# Designing a nanobody against a DUF4936 family protein

The target is a DUF4936 family protein from Massilia, possibly a single domain of it.

Target sequence: MFDLYVYYKVRDENADALEMYLRIMQAEVGAATGVYGEIRHRPESKDGLRTWMEIYPGAGEGFEAALKAAVQEAGILPLIEDARHAEVFVEPEPCA

Starting nanobody, numbered sequentially along the chain: EVQLVESGGGLVQAGGSLRLSCVASGITISDHYMAWYRQPPGNERDWVATISSLGTLYADSVKGRFTVSRDNAKNTLYLQMNSLEPEDTATYYCWDLNSRIWGQGTLVTVSS

The two are predicted to dock like this:
């Protein structure tokens, strides 16, 4: 079990359209996998670009593949400026 | 307790119109992402339309024929379906994306 963070740059003019498609995608992924995503962005924009963050807490095996497929189906890639950057985080393991 | 109850389904001839309603109780839906989905007989549930404070989106198959709207005073989501085709035959569901609650569905049958 891990937390997945995905970030990228979004042009300000694409923000509203991206949020609508992204909410649909995350809701469908949540219904299919039990992992419901969240959306955040930085408070500042620089040169018409803003950093967005998708947050998927408590992801499991196969989630990254499911998310990748959902992203393709949702058609969100033309609405982001650069590649999606993914980072995986886990809880520090206690001794057994 | 949160409930979504759809109504307005029925039998209609091709070219006809229906308006579906989805009444929400136990929550206020005015700022929610709300969607209509449909499940044709023997097929998967498909997205139809979404409404939020940011606007509306439609599946390509229904653009120009269907309109999603809501009445915040009645806490009700609507789907106006015009120029209905036999391919629109399905059970229609409303979904509150924020609360993750589905309605029970209302059947629409479009005869040729």
């Amino acid at each position: 079990m891990f937390d997945l963070y995905v970030y990228y740059k979004v042009r300000d003019e694409n923000a509203d359209a991206l949020e609508m498609y992204l909410r649909i995608m995350q809701a469908e992924v949540g219904a299919a996998t039990g992992v419901y995503g969240e959306i955040r962005h930085r408070p500042e924009s620089k040169d018409g670009l803003r950093t967005w963050m998708e947050i998927y807490p408590g992801a499991g095996e196969g989630f990254e593949a499911a998310l990748k497929a959902a992203v393709q189906e949702a058609g969100i890639l033309p609405l982001i400026e650069d590649a999606r950057h993914a980072e995986v985080f886990v809880e520090p393991e206690p001794c057994a | 307790e949160v409930q979504l109850v759809e109504s307005g389904g029925g039998l209609v001839q091709a070219g006809g119109s229906l308006r579906l309603s989805c009444v929400a109780s136990g929550i206020t839906i005015s700022d929610h992402y709300m969607a209509w989905y449909r499940q044709p007989p023997g097929n998967e549930r498909d997205w139809v339309a979404t409404i939020s404070s940011l606007g509306t989106l439609y599946a390509d198959s229904v653009k120009g024929r269907f309109t999603v709207s809501r009445d915040n005073a009645k806490n009700t989501l609507y789907l106006q379906m015009n120029s209905l085709e036999p391919e629109d035959t399905a059970t229609y569901y409303c979904w509150d994306l924020n609360s993750r609650i589905w309605g029970q569905g209302t059947l629409v049958t479009v005869s040729s």

All structures and outcomes here come from computational prediction, and real binding could differ.

## Binder positions 33 and 57

What does p.Tyr33Phe/p.Leu57Ile do to the starting design?

Result: The variant ranks far lower. The binder's Tyr33, in CDR1, hydrogen-bonds to the target's Glu19 and lies against its Glu19, Met20 and Arg23, while Leu57, in CDR2, touches the target's Met20 and Tyr21. The edits remove a hydroxyl and reshape a hydrophobic side chain. No reliable pose emerges, and neither edit can be blamed individually.

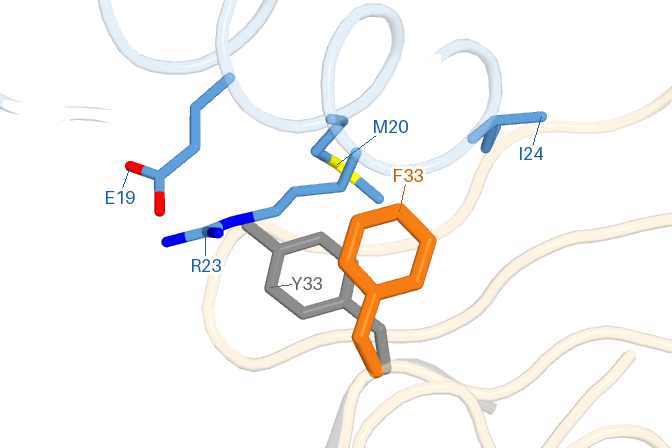
Here p.Tyr33Phe is overlaid on the earlier pose near target Glu19, Met20, Arg23 and Ile24, with the old side chain gray, the new one orange and target residues blue. Dashes in these pictures mark polar contacts in a single prediction; the text follows the consensus of the predictions, so the two can differ.

How does p.Leu57Ile fare alone?

Result: It is strongly disfavored by the calculation, which cannot place the binder confidently. Isoleucine is as hydrophobic as leucine but branches closer to the backbone. In this sequence context, that shape may fit less well against the target's Met20 and Tyr21.

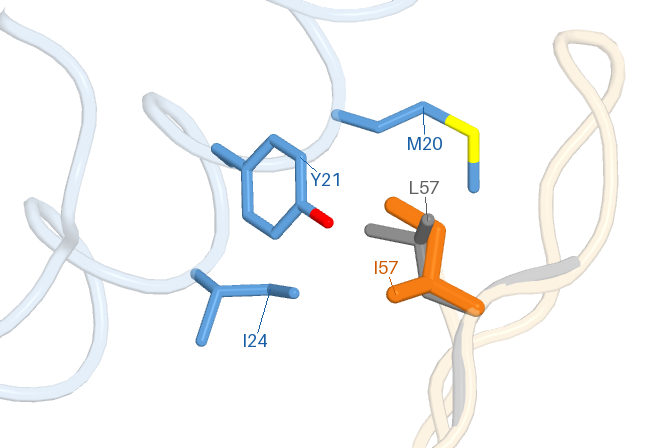
The p.Leu57Ile variant is overlaid on the earlier pose, beside target Met20, Tyr21 and Ile24.

What happens with p.Tyr33Ser?

Result: This is expected to be a much weaker binder, with no dependable pose. Serine keeps a hydroxyl but is probably too short to reach the target's Glu19 or to cover Met20 and Arg23 as the ring does.

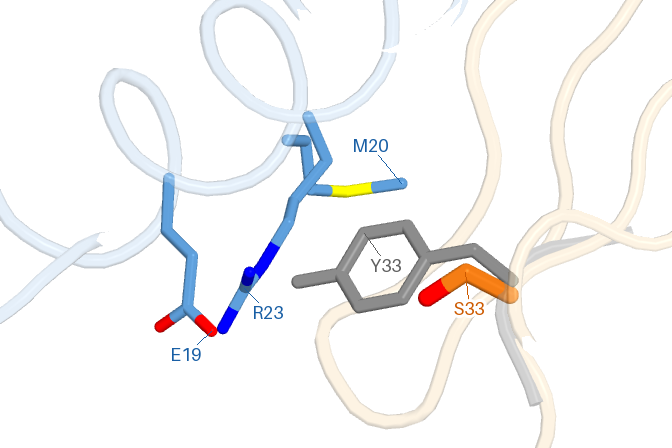
Target Glu19, Met20 and Arg23 surround p.Tyr33Ser, placed on the earlier pose.

## The CDR2 turn and neighboring CDR1

What is the effect of p.Gly55Leu in CDR2?

Result: The variant comes out far behind in the prediction. The binder's Gly55 only grazes the target's Met20. Leucine offers more hydrophobic surface, yet the complex becomes uncertain, perhaps because the turn needs a backbone shape that glycine adopts most easily.

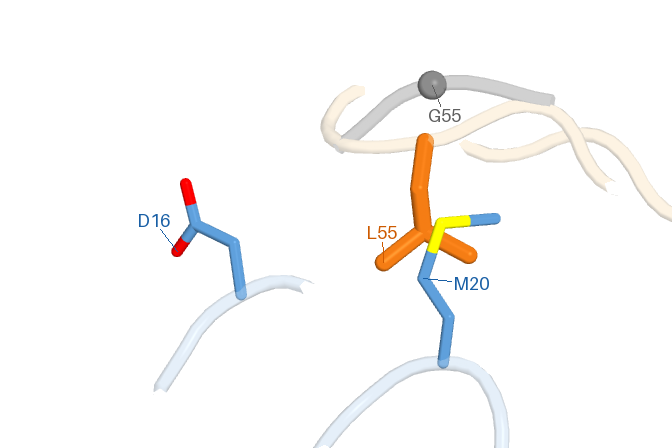
This overlay on the earlier pose shows p.Gly55Leu with target Asp16 and Met20.

And p.Ser52Trp, in the same loop?

Result: The edit is predicted to be strongly deleterious. The binder's Ser52 also makes only glancing contact with the target's Met20. With tryptophan there is no convincing pose, possibly because the large ring crowds the space around that methionine.

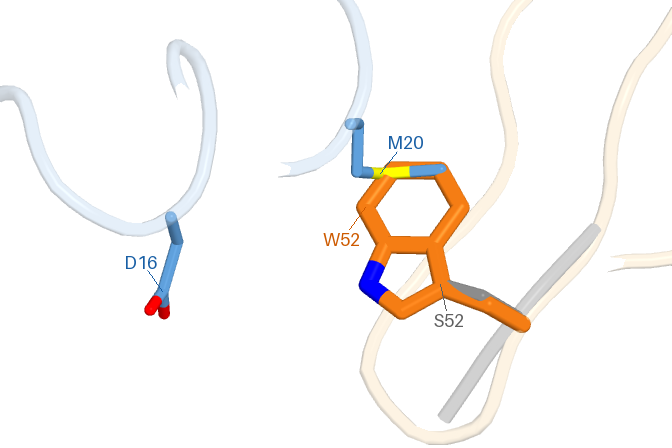
The p.Ser52Trp variant sits on the earlier pose, near target Asp16 and Met20.

Where does p.Tyr33Asn/p.Gly55Pro land?

Result: It ranks much lower, without a trustworthy pose. Asparagine gives up the ring that lies on the target's Glu19, Met20 and Arg23, and proline stiffens the binder's turn beside Met20. Either change could be responsible.

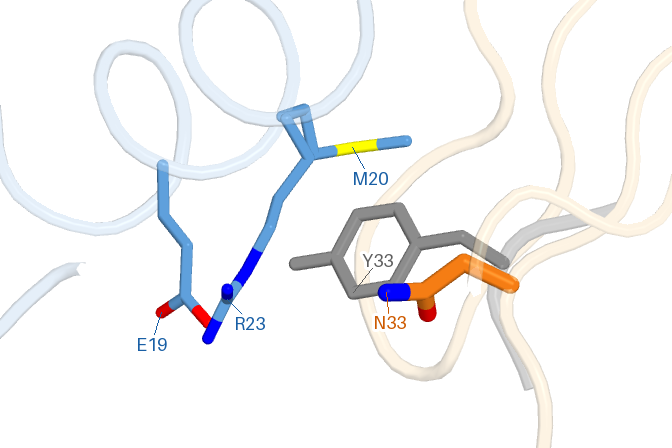
Of the two edits, p.Tyr33Asn is shown, overlaid on the earlier pose with target Glu19, Met20 and Arg23.

What about p.Tyr33Val?

Result: The calculation heavily disfavors it and settles on no clear binding mode. Valine is nonpolar but short, and cannot hydrogen-bond to the target's Glu19. Together with the serine variant, this suggests that the position needs the reach and flat face of a ring. The starting sequence remains the working design.

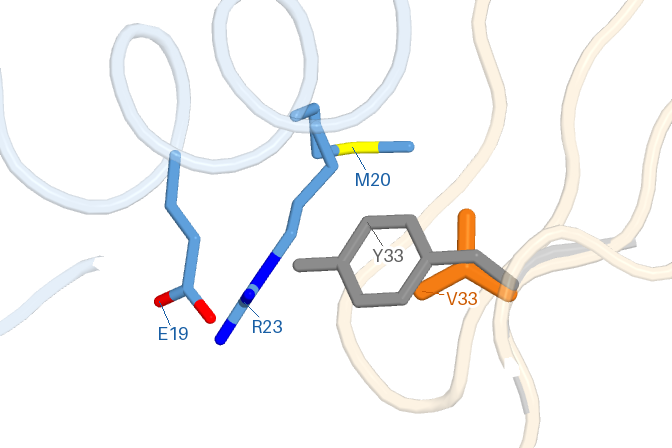
Laid onto the earlier pose, p.Tyr33Val appears with target Glu19, Met20 and Arg23.

## Around the target's Met20 and Ile24

How does p.Tyr33Phe/p.Thr50Met compare?

Result: It is expected to be a stronger binder, and becomes the working design. The binder's Phe33 still rests on the target's Glu19 and Arg23, though it loses the hydrogen bond and the Met20 contact. In CDR2, Thr50 touched only the target's Ile24, whereas Met50 reaches both Ile24 and Met20.

A long, flexible, nonpolar side chain plausibly suits these two hydrophobic residues, and the Glu19 hydrogen bond appears dispensable here. Because the edits come together, the gain belongs to the pair.

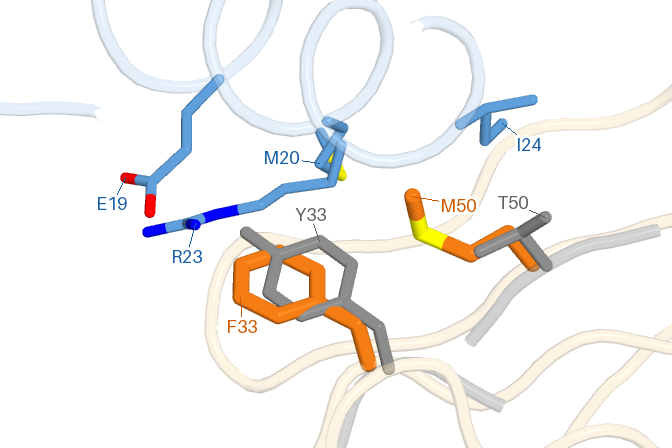
The p.Tyr33Phe/p.Thr50Met edits are shown against target Glu19, Met20, Arg23 and Ile24.

What follows from adding p.Leu57Met?

Result: The variant falls far behind the working design in the prediction, and its placement is unreliable. The binder's Leu57 presents a branched surface to the target's Met20 and Tyr21. Unbranched methionine may fill that space less snugly, despite being similarly hydrophobic.

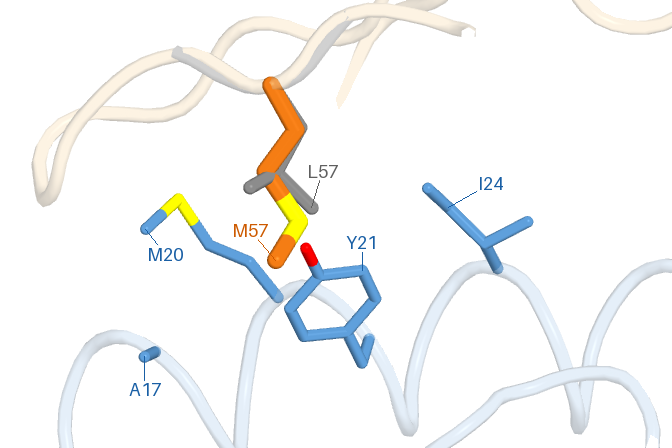
Target Ala17, Met20, Tyr21 and Ile24 frame p.Leu57Met, overlaid on the earlier pose.

What does p.Phe33Tyr/p.Met50Tyr bring?

Result: The pair is predicted to be highly deleterious. The binder's Tyr33 regains the hydrogen bond to the target's Glu19 and keeps touching Arg23, though it no longer packs against Glu19. Tyr50 retains the target's Met20 and Ile24 and adds Arg23. These contacts do not explain the drop, although a rigid ring at position 50 may fit awkwardly.

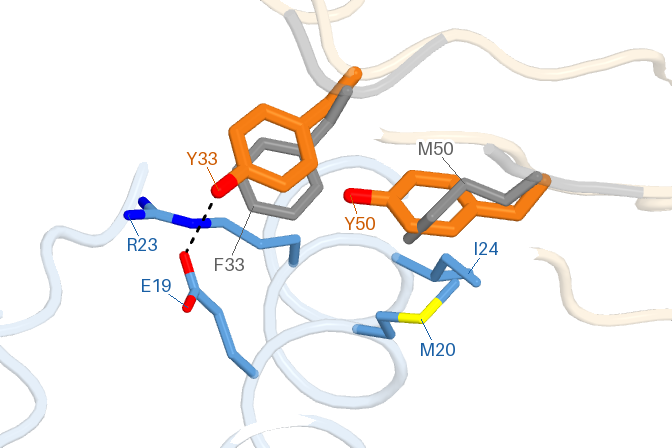
This close-up shows p.Phe33Tyr/p.Met50Tyr with target Glu19, Met20, Arg23 and Ile24.

How does p.Leu57Ile behave alongside Phe33 and Met50?

Result: It is favored by the calculation and is carried into the working design. The binder's Ile57 touches the same target residues as leucine, Met20 and Tyr21, so the contacts offer no obvious reason.

Context matters, since this edit ranked far lower both alone and with Phe33, when position 50 was threonine. Met50 also touches the target's Met20, and may shape the packing there in a way that suits isoleucine.

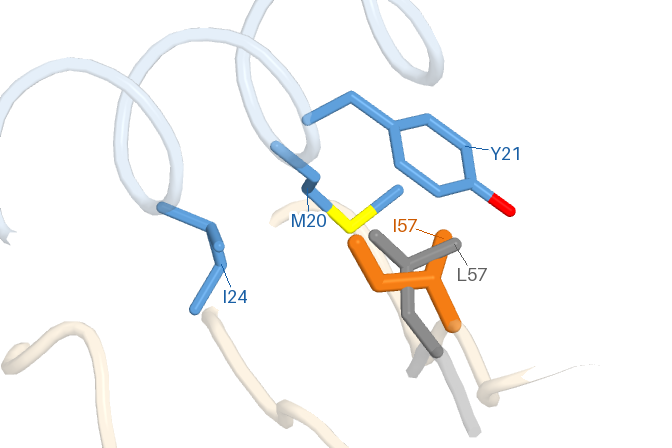
The p.Leu57Ile edit is shown beside target Met20, Tyr21 and Ile24.

## The CDR2 rim and CDR3

What is predicted for p.Ser52Gly/p.Thr56Ser?

Result: This variant is expected to be a far weaker binder, with no well-defined pose. Both binder residues merely brush the target's Met20, so lost contact seems an insufficient explanation. Trimming them may loosen CDR2, but their effects cannot be separated.

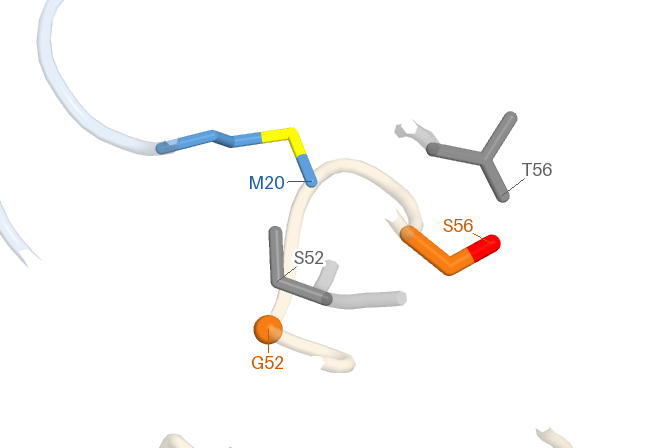
The p.Ser52Gly/p.Thr56Ser edits appear next to target Met20.

Turning to CDR3, what does p.Trp95Leu/p.Arg100Phe do?

Result: It ranks lower. The binder's Trp95 spans the target's Ala27, Glu28 and Ala31, while Leu95 hardly reaches Ala27. Phe100 keeps the arginine's contact with Tyr36, in a target loop, and adds Ala27. The binder's unedited Leu97 also loses its contacts with the target's Arg23 and Ala27.

Alanines leave a shallow helical surface that a broad ring can cover, so losing tryptophan is a plausible cause, though neither edit is tested alone.

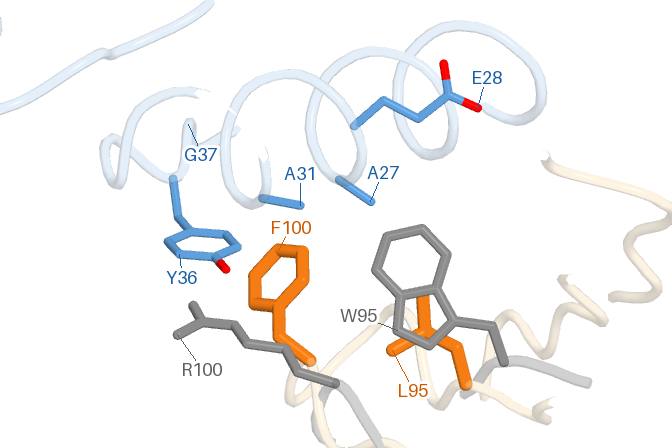
Target Ala27, Glu28, Ala31, Tyr36 and Gly37 are drawn around p.Trp95Leu/p.Arg100Phe.

## Binder positions 50, 57 and 100

What happens with p.Met50Tyr as a single edit?

Result: It comes out well behind in the prediction, and no credible pose is found. Both variants with Tyr50 fare very poorly, suggesting that the target's Met20 and Ile24 accommodate a pliable methionine more readily than a bulky ring with a polar tip.

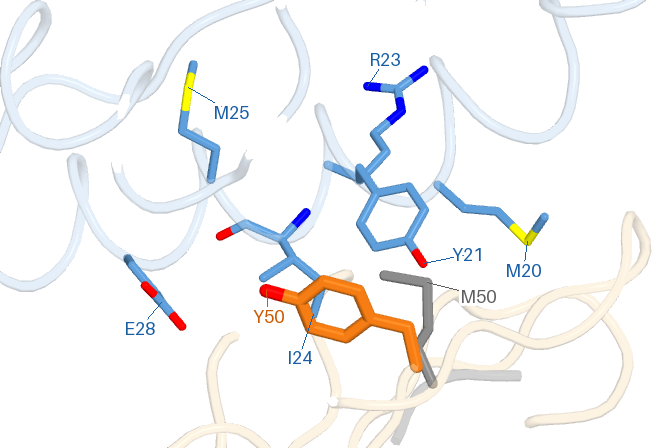
Overlaid on the earlier pose, p.Met50Tyr is shown with target Met20, Tyr21, Arg23, Ile24, Met25 and Glu28.

How does p.Ile57Glu/p.Arg100Ser fare?

Result: The calculation strongly disfavors the pair and leaves the pose unresolved. Glutamate would put a charge against the target's hydrophobic Met20 and Tyr21, while serine probably cannot reach its Tyr36 as arginine does. Either could be costly.

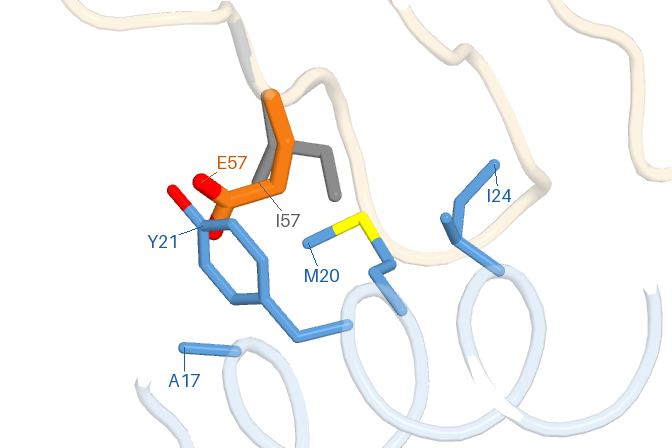
The p.Ile57Glu edit is placed on the earlier pose, near target Ala17, Met20, Tyr21 and Ile24.

What about p.Ile57Trp?

Result: A much weaker binder is expected, again with uncertain placement. Tryptophan is largely nonpolar, but it may be too big for the space isoleucine occupies beside the target's Met20 and Tyr21.

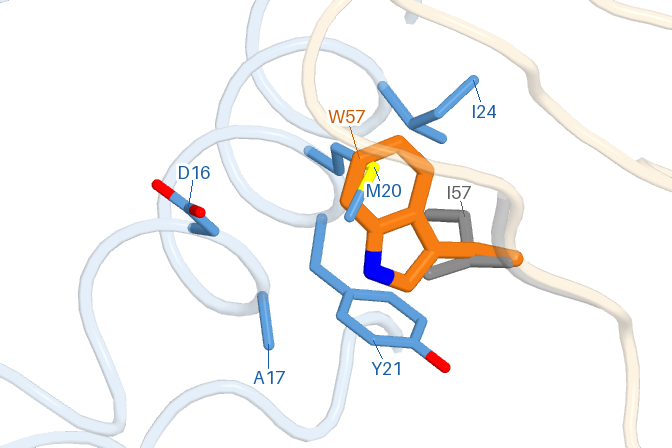
An overlay on the earlier pose shows p.Ile57Trp among target Asp16, Ala17, Met20, Tyr21 and Ile24.

And p.Ile57Thr?

Result: This edit is predicted to be strongly deleterious, and gives no reliable complex. Threonine branches like isoleucine but is smaller and carries a hydroxyl. Branching alone appears insufficient, with the target's Met20 and Tyr21 probably needing nonpolar bulk too.

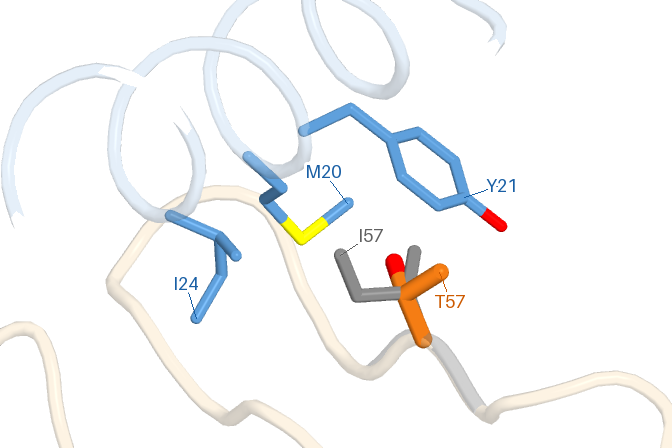
The p.Ile57Thr variant is laid onto the earlier pose beside target Met20, Tyr21 and Ile24.

## What this target wants from a binder

The best design overall carries p.Tyr33Phe/p.Thr50Met/p.Leu57Ile. It ranks far higher than the starting nanobody, and its predicted interface is moderately confident.

Final sequence: EVQLVESGGGLVQAGGSLRLSCVASGITISDHFMAWYRQPPGNERDWVAMISSLGTIYADSVKGRFTVSRDNAKNTLYLQMNSLEPEDTATYYCWDLNSRIWGQGTLVTVSS

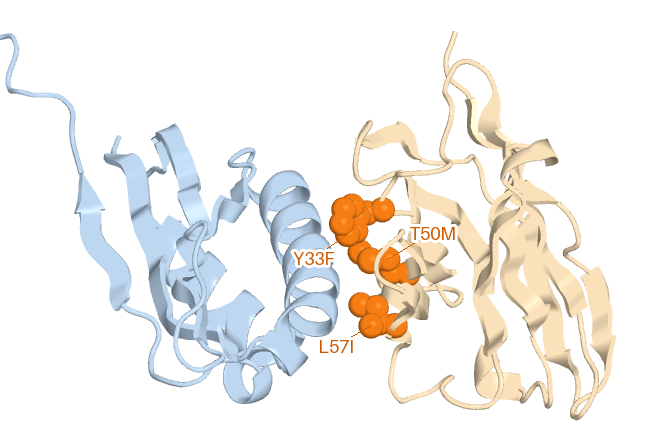
The whole final complex shows the target in pale blue and the binder in pale orange, with side chains that differ from the start as orange spheres.

The predictions favor close-fitting nonpolar cover for the target's helical Met20, Tyr21 and Ile24. On the binder, that means flexible Met50 together with branched Ile57, which is preferred to leucine only in the design containing Met50. Position 33 appears to need an aromatic ring against the target's Glu19 and Arg23, and phenylalanine serves when paired with Met50.

In the binder's CDR3, the calculation prefers the original pair, with broad Trp95 over the target's Ala27, Glu28 and Ala31 and long Arg100 against its Tyr36. Four unedited binder residues complete the modelled interface, so their need for these side chains is untested. Framework Tyr37 hydrogen-bonds to the target's Glu28, and framework Trp47 meets its Tyr21 and Ile24. Leu54 covers the target's Asp16, Glu19 and Met20, and Leu97 its Arg23, Ile24 and Ala27.

The predictions argue against small side chains at binder position 33, tyrosine at 50, and polar, unbranched or oversized residues at 57. They also favor leaving Ser52, Gly55 and Thr56 alone: these scarcely touch the target, yet every variant that changes them ranks far lower.